Shaping a Nanobody to the Surface of ImmR

The surface covered in this design lies on ImmR, a helix-turn-helix transcriptional regulator from Bacteroidota. It takes in the helix near the start of the target chain, a loop farther along, and the helix that follows that loop. The binder is a nanobody of 125 residues. Every structure and every statement about binding here comes from computation, with no experimental measurement behind it.

Target sequence: METQALKELGRIIREKREEKGLTQIEVADKAELDRNYIGMVERGERNPSYLSLIKIAKGLNITVDQLIKP

Starting nanobody sequence: QVQLVESGGGSVQAGGSLRLSCAASGSIYIILAMGWFRQAPGKEREGVAALLLVSGRTYYADSVKGRFTVSLDNAKNTVYLQMNSLKPEDTALYYCAAFTLSPDKDSPDTEYNYWGQGTQVTVSA

The predicted pose of the binder on its target:
Amino acid sequence: METQALKELGRIIREKREEKGLTQIEVADKAELDRNYIGMVERGERNPSYLSLIKIAKGLNITVDQLIKP
Amino acid sequence: QVQLVESGGGSVQAGGSLRLSCAASGSIYIILAMGWFRQAPGKEREGVAALLLVSGRTYYADSVKGRFTVSLDNAKNTVYLQMNSLKPEDTALYYCAAFTLSPDKDSPDTEYNYWGQGTQVTVSA
């Protein structure tokens, strides 16, 4: 059984970013992350660390709980 | 850093029901998904059911669809597997597993990385 958790996490990040009207580059800059990283996470191509997720949440001006709790 | 404890296994006649529980403790905030796996003697371990905590979506193996239900009690950090209409073919050691984020650095891992000890389910004809 293959887990889809990373694809679902990426989908949630994308939804929150689009609700804020932000581009992937704007989020990466605010989070102080590589510009390609947000795209890779949104596509489920990375298993981000909890620390990286905190940075992404700060870049989105939301709490990390909004990304990992339904 | 995550501990998983299964309970609820036992013996039952075909057509019966059992409810397995998996209590999670420790750094539970990093859990993205919880799954139920089983292994019968002489067979490879197979996935049975999964719950994606990030979205609430559930997945089931074809062999258990319509008979088994996975659910979550957030207040107790416990995932359940309700097993109905049990068959002798469901006899196995059942494991709870968790797929988590890494704490500090990104990981290439896409597999469940925390496992319980397992609970035996035996279904007699």

Residues are numbered sequentially along each chain, not by an antibody convention. At the start, the nanobody's CDR1 loop touches the target's Ala5 and Tyr50, while CDR2 meets Gln4, Ala5 and Glu8. CDR3 reaches Thr3, Ala5 and Leu6 and runs along the target from Asn47 to Leu53. Each round makes substitutions in the nanobody's parent sequence, meaning the best design so far, and is judged against it.

The first round changes serine 107 to tyrosine in CDR3. Following this substitution, the target is predicted to be bound less well than by the parent sequence. Ser107 forms a backbone-to-backbone hydrogen bond with the target's Asn47, whereas the tyrosine only grazes that residue. A side chain can matter even when the bond belongs to the main chain: the bulky ring probably keeps the loop from lying where the bond can form.

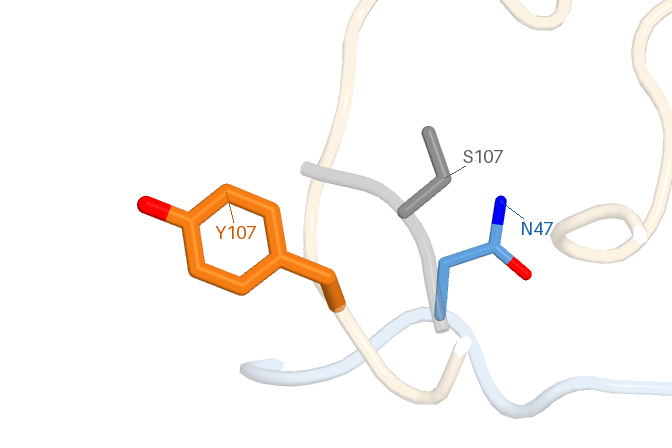
Serine 107 to tyrosine beside Asn47, with the old side chain in gray, the new one in orange and the target in blue. Dashes in these pictures mark polar contacts in a single prediction; a bond that most other predictions lack is treated as absent in the text.

Next comes serine 102 to threonine, also in CDR3. In comparison to the parent sequence, this binder shows a predicted loss of affinity. The serine's backbone bonds to that of the target's Tyr50; the threonine bonds to the backbone of Pro48 instead and rests against Asn47. The added methyl group appears to shift how the two chains pair.

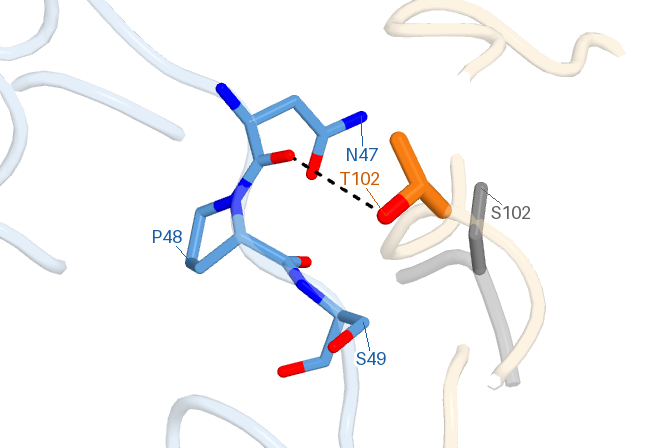
Serine 102 to threonine, with the target's Asn47, Pro48 and Ser49.

Should the binder carry aspartate 106 to asparagine, its affinity is expected to fall. Asp106, in CDR3, hydrogen-bonds to the target's Tyr37 and Ser52 and to the backbone of Ser49, while lying against Tyr37, Asn47 and Pro48. Asparagine keeps no stable contact, and the neighboring Ser107 loses its bond to Asn47. Since the two side chains are nearly the same size, the likely requirement is the charged carboxylate, a strong acceptor for hydroxyl and backbone NH groups.

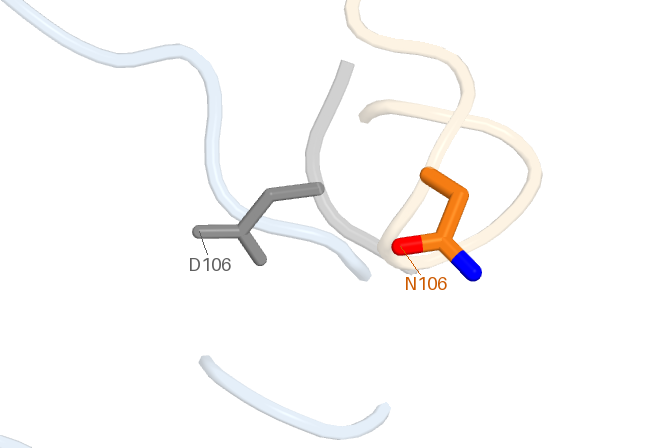
Aspartate 106 to asparagine, with the old binder overlaid on the new pose and no target residue near enough to draw.

Following leucine 101 to isoleucine, the modelled binding is weaker than that of the parent sequence. This CDR3 leucine nestles against the target's Pro48, Tyr50 and Leu53. Isoleucine retains Tyr50 and Leu53 but gives up Pro48. Both residues are hydrophobic, so shape is the probable difference, with isoleucine branching closer to the backbone.

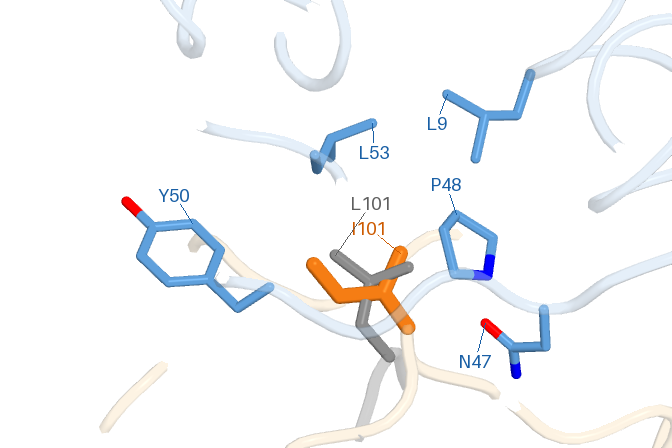
Leucine 101 to isoleucine among the target's Leu9, Asn47, Pro48, Tyr50 and Leu53.

The next round takes aspartate 104 to glutamate in CDR3. Relative to the parent sequence, the computed affinity drops. Asp104 lies against the target's Leu51, but glutamate leaves it and merely brushes Ser49. The charge is unchanged, which suggests that the longer side chain fits this part of the loop less well.

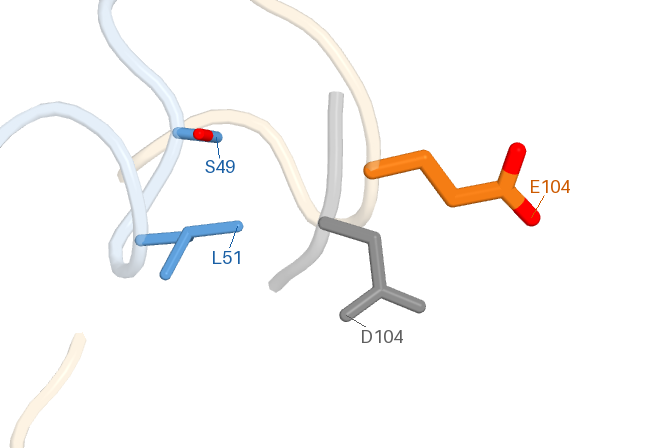
Aspartate 104 to glutamate near the target's Ser49 and Leu51.

Should the binder carry both alanine 33 to phenylalanine in CDR1 and phenylalanine 99 to serine in CDR3, its predicted affinity falls sharply. Phe99 covers the target's Thr3, Ala5 and Leu6, whereas serine scarcely reaches Thr3. The new ring at 33 meets Thr3 more fully than alanine does, but CDR2 loses its contacts with the target's Gln4. Uncovering the start of the helix is a plausible cost, although the effects of the two substitutions cannot be separated.

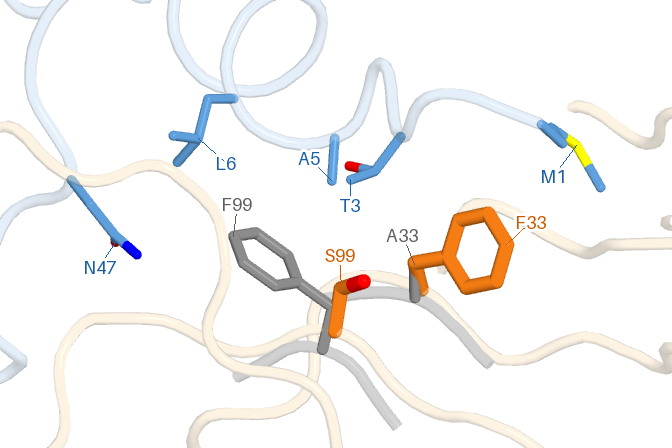
Phenylalanine 99 to serine and alanine 33 to phenylalanine, with the target's Met1, Thr3, Ala5, Leu6 and Asn47.

Following serine 55 to aspartate in CDR2, the target is expected to be bound far less well. Ser55 sits at the fringe of the target's Glu8, Arg11 and Pro70. Aspartate presses against Glu8, bringing negative charges together close to where the binder's Arg57 forms a salt bridge with that glutamate. Repulsion probably contributes to the large loss.

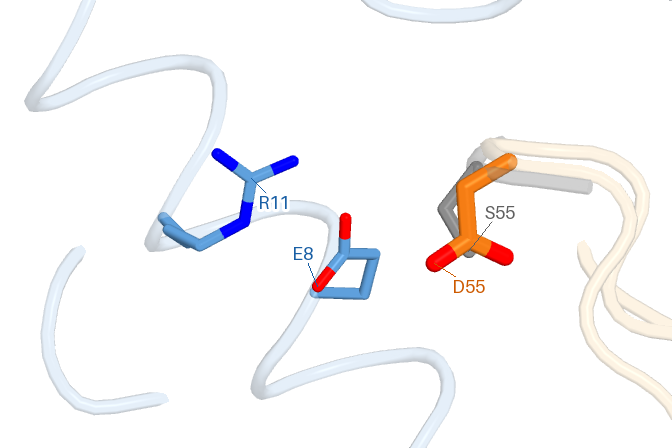
Serine 55 to aspartate beside the target's Glu8 and Arg11.

Another round combines serine 55 to asparagine with serine 107 to tyrosine. Compared with the parent sequence, this binder shows lower predicted affinity. Asn55 contacts the target's Glu8 without bringing a like charge, while Tyr107 again loses the backbone bond to Asn47. The tyrosine is unfavorable by itself, so this round says little about the asparagine.

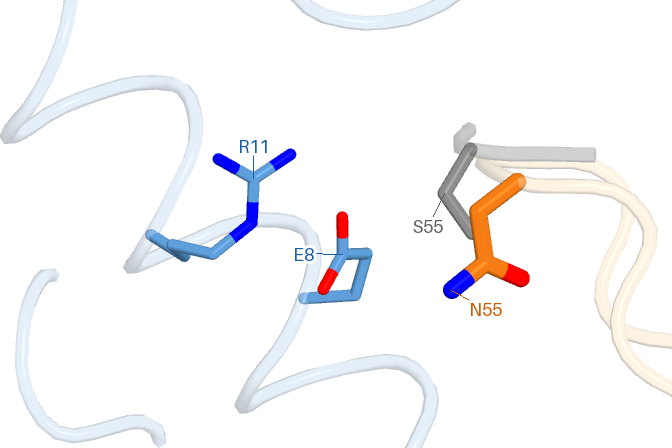
Serine 55 to asparagine beside the target's Glu8 and Arg11.

Should CDR3 carry aspartate 104 to methionine and aspartate 106 to histidine, affinity is expected to decline. Met104 trades contact with the target's Leu51 for a glancing touch on Ser49, and His106 holds none of the aspartate's hydrogen bonds. The binder's Lys105 also ends up near the target's Lys55, another positive charge. The result agrees with the single substitutions at both positions, without showing which matters more.

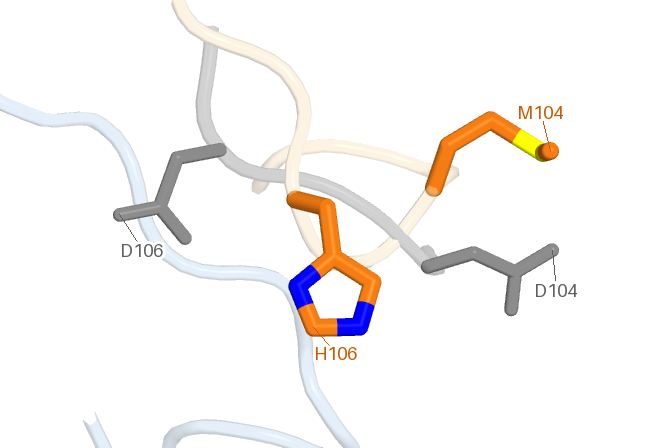
Aspartate 106 to histidine and aspartate 104 to methionine, with the old binder overlaid on the new pose and no target residue close enough to show.

Following phenylalanine 99 to leucine together with lysine 105 to tyrosine, both in CDR3, the computed binding is weaker. Leucine only skims the target's Glu2, Ala5, Leu6 and Asn47, where phenylalanine sits firmly on Thr3, Ala5 and Leu6. Position 105 makes little contact with either side chain. The missing ring is thus the likelier cause, though it is not tested alone here.

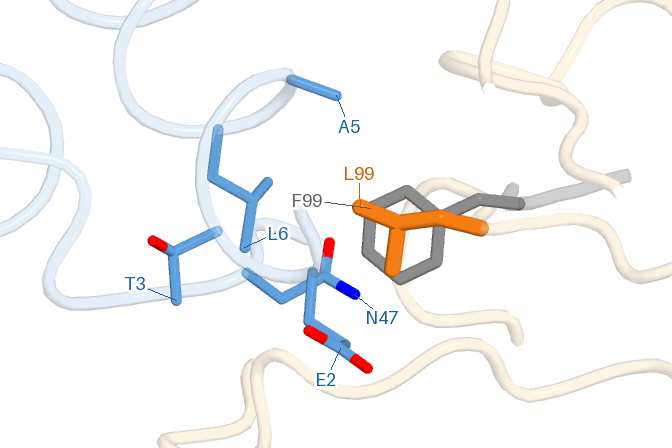
Phenylalanine 99 to leucine, with the target's Glu2, Thr3, Ala5, Leu6 and Asn47.

The next round pairs aspartate 109 to asparagine with threonine 110 to lysine in CDR3. In comparison to the parent sequence, this binder shows a predicted gain in affinity. Position 109 keeps its backbone hydrogen bond to the target's Asn47. Thr110 hardly reaches Thr3 and Leu6, but lysine lies against Glu2 and Leu6 and hydrogen-bonds to the backbone of Glu45. Its long hydrocarbon stem and terminal amine seem suited to this mixed surface. The pair also makes the loop less negative near these glutamates, so either substitution may contribute. Both enter the parent sequence.

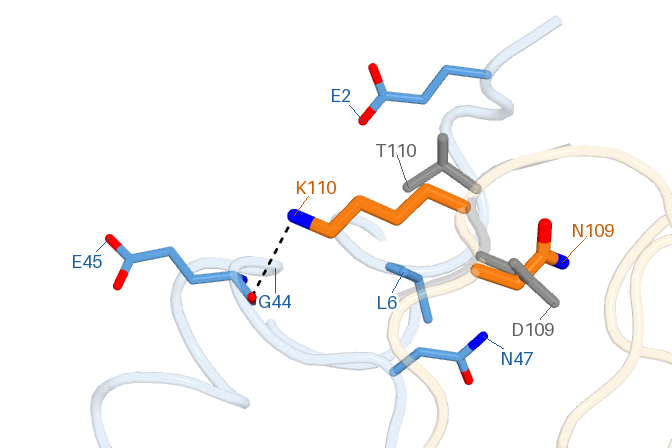
Threonine 110 to lysine and aspartate 109 to asparagine, with the target's Glu2, Leu6, Gly44, Glu45 and Asn47.

Should this new parent carry tyrosine 29 to glycine in CDR1 and serine 107 to phenylalanine, its modelled affinity falls steeply. Tyr29 rests on the target's Tyr50, a contact that glycine has no side chain to make. Phe107, like tyrosine before it, forfeits the backbone bond to Asn47. Either loss, or both, could account for the drop.

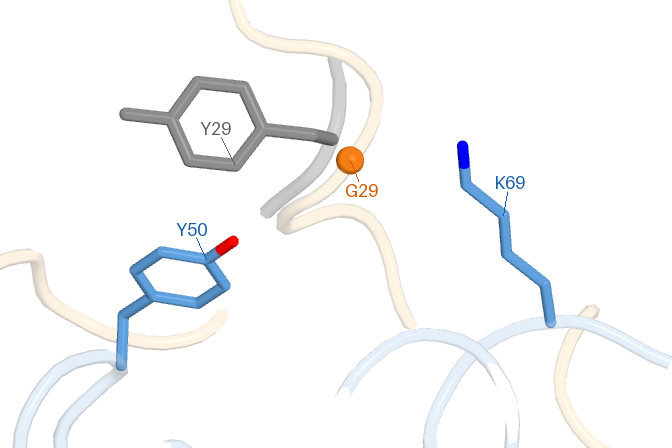
Tyrosine 29 to glycine, with the target's Tyr50 and Lys69.

Following leucine 32 to isoleucine in CDR1, the target is predicted to be bound better than by the parent sequence. In the current parent, Leu32 contacts the target's Ile68; isoleucine touches both Ile68 and Ala5. The binder's Leu101 meanwhile loses Pro48 and Tyr50, so the contacts explain the gain only in part. Still, the exchange that is unfavorable at 101 appears to suit the shape of this hydrophobic patch, and Ile32 is carried forward.

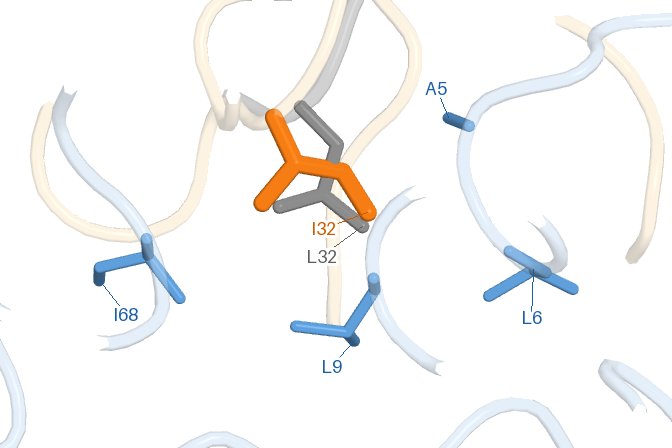
Leucine 32 to isoleucine among the target's Ala5, Leu6, Leu9 and Ile68.

The following round changes phenylalanine 99 to valine. Against the updated parent sequence, the binder shows a computed loss of affinity. Valine keeps the target's Thr3 but falls short of Ala5 and Leu6, and the binder's Lys110 loses its bond to Glu45. With position 99 now varied alone, the inference is firmer: hydrophobic character is not enough without the reach of the ring.

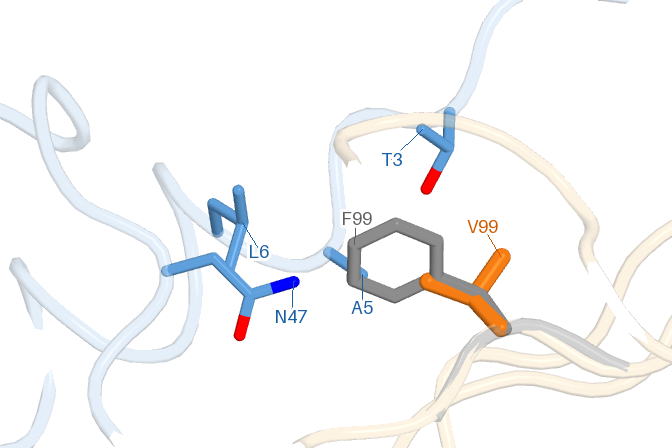
Phenylalanine 99 to valine, with the target's Thr3, Ala5, Leu6 and Asn47.

Should the binder carry serine 107 to isoleucine, its affinity is predicted to fall a long way. The backbone bond from 107 to the target's Asn47 disappears, as do the bonds from Ser102 to Tyr50 and from Ser55 to Glu8, which the parent now makes. A new backbone bond from the binder's Thr100 to Asn47 does not compensate. Bulk at 107, whether branched or aromatic, seems to disturb the seating of CDR3.

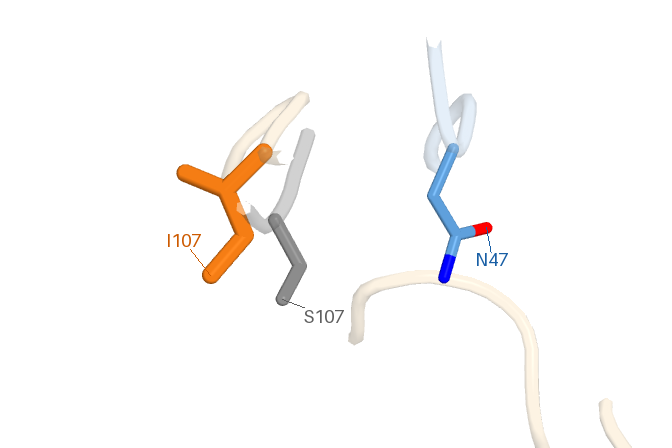
Serine 107 to isoleucine beside the target's Asn47.

Following serine 55 to glutamine in CDR2 and proline 103 to tryptophan in CDR3, binding is expected to weaken. Gln55 abandons the hydrogen bond with the target's Glu8 and leans on Ile12, and Lys110 loses its bond to Glu45. Trp103 keeps the proline's backbone bond to Leu51, adds another to Tyr50, and lies against both residues. These added contacts do not rescue the pair, perhaps because the lost bonds or the rigidity of proline matter more.

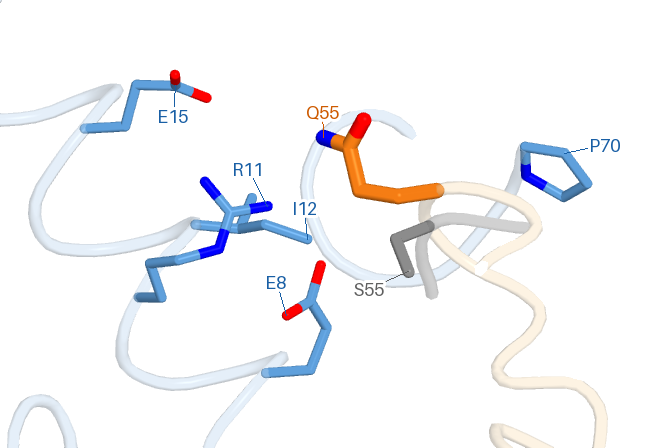
Serine 55 to glutamine, with the target's Glu8, Arg11, Ile12, Glu15 and Pro70.

Next, serine 55 to methionine is combined with phenylalanine 99 to histidine. Compared with the parent sequence, the modelled affinity is lower. Methionine, like glutamine, exchanges the target's Glu8 for Ile12. Histidine hydrogen-bonds to Thr3 and still touches Leu6, but no longer covers Ala5. A smaller, more polar ring may suit this patch less well, though the lost bond at 55 could equally be responsible.

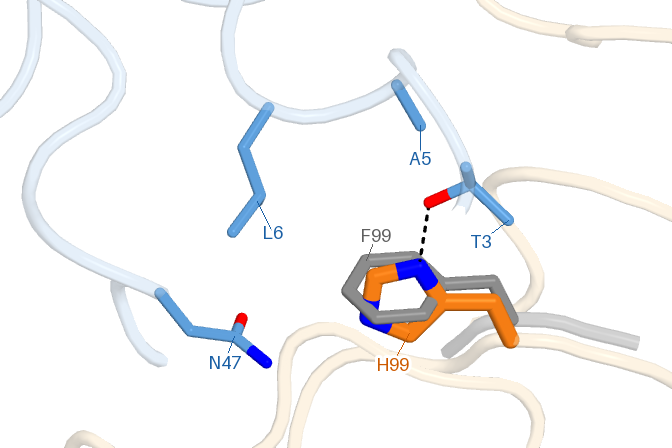
Phenylalanine 99 to histidine, with the target's Thr3, Ala5, Leu6 and Asn47.

Should the binder carry asparagine 109 to serine and lysine 110 to valine, its predicted affinity falls. Ser109 preserves the backbone bond to the target's Asn47, as aspartate and asparagine do. Val110 touches Thr3 but loses both Leu6 and the hydrogen bond to the backbone of Glu45. This points toward lysine as the more important member of the pair, although neither position is varied alone.

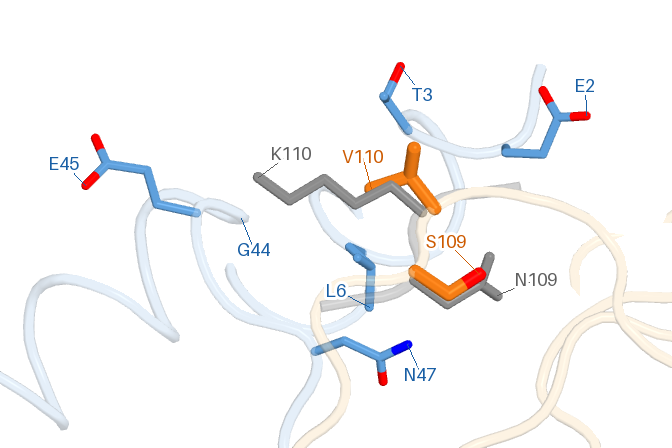
Lysine 110 to valine and asparagine 109 to serine, with the target's Glu2, Thr3, Leu6, Gly44, Glu45 and Asn47.

The best design overall carries leucine 32 to isoleucine, aspartate 109 to asparagine and threonine 110 to lysine. It is predicted to bind far better than the starting nanobody, and its interface is modelled with confidence.

Final nanobody sequence: QVQLVESGGGSVQAGGSLRLSCAASGSIYIIIAMGWFRQAPGKEREGVAALLLVSGRTYYADSVKGRFTVSLDNAKNTVYLQMNSLKPEDTALYYCAAFTLSPDKDSPNKEYNYWGQGTQVTVSA

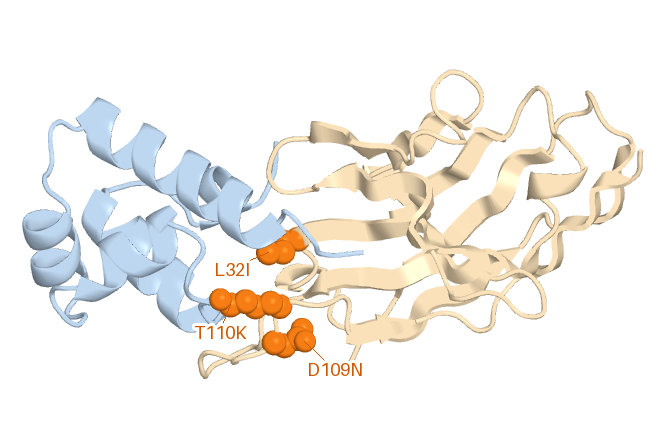
The whole final complex, with the target in pale blue, the binder in pale orange and the side chains that differ from the start as orange spheres.

Along the target's Asn47 to Leu51, the predictions favor a CDR3 that lies close enough to pair backbone with backbone, through binder positions 102, 103, 107 and 109. Small serines suit 102 and 107, and proline is retained at 103. Position 106 calls for aspartate, which bonds to the target's Tyr37, Ser49 and Ser52 and, in the final model, forms a salt bridge with Arg46. Leucine is preferred to isoleucine at 101, against the target's Leu53, and aspartate to longer side chains at 104.

Around the target's first helix, the predictions favor well-fitted hydrophobic residues with polar groups at the edges. Phenylalanine at 99 covers Thr3, Ala5 and Leu6, and isoleucine at 32 spans Ala5 and Ile68. Lysine at 110, accompanied by asparagine at 109, reaches Leu6 and the backbone of Glu45. The target's Glu8 is met by the binder's Ser55 and Arg57, with Leu52 and Val54 alongside, while Tyr29 rests on the target's Tyr50. The computed results argue against bulk at 107, a negative charge at 55, a smaller side chain at 99, and giving up the carboxylate at 106.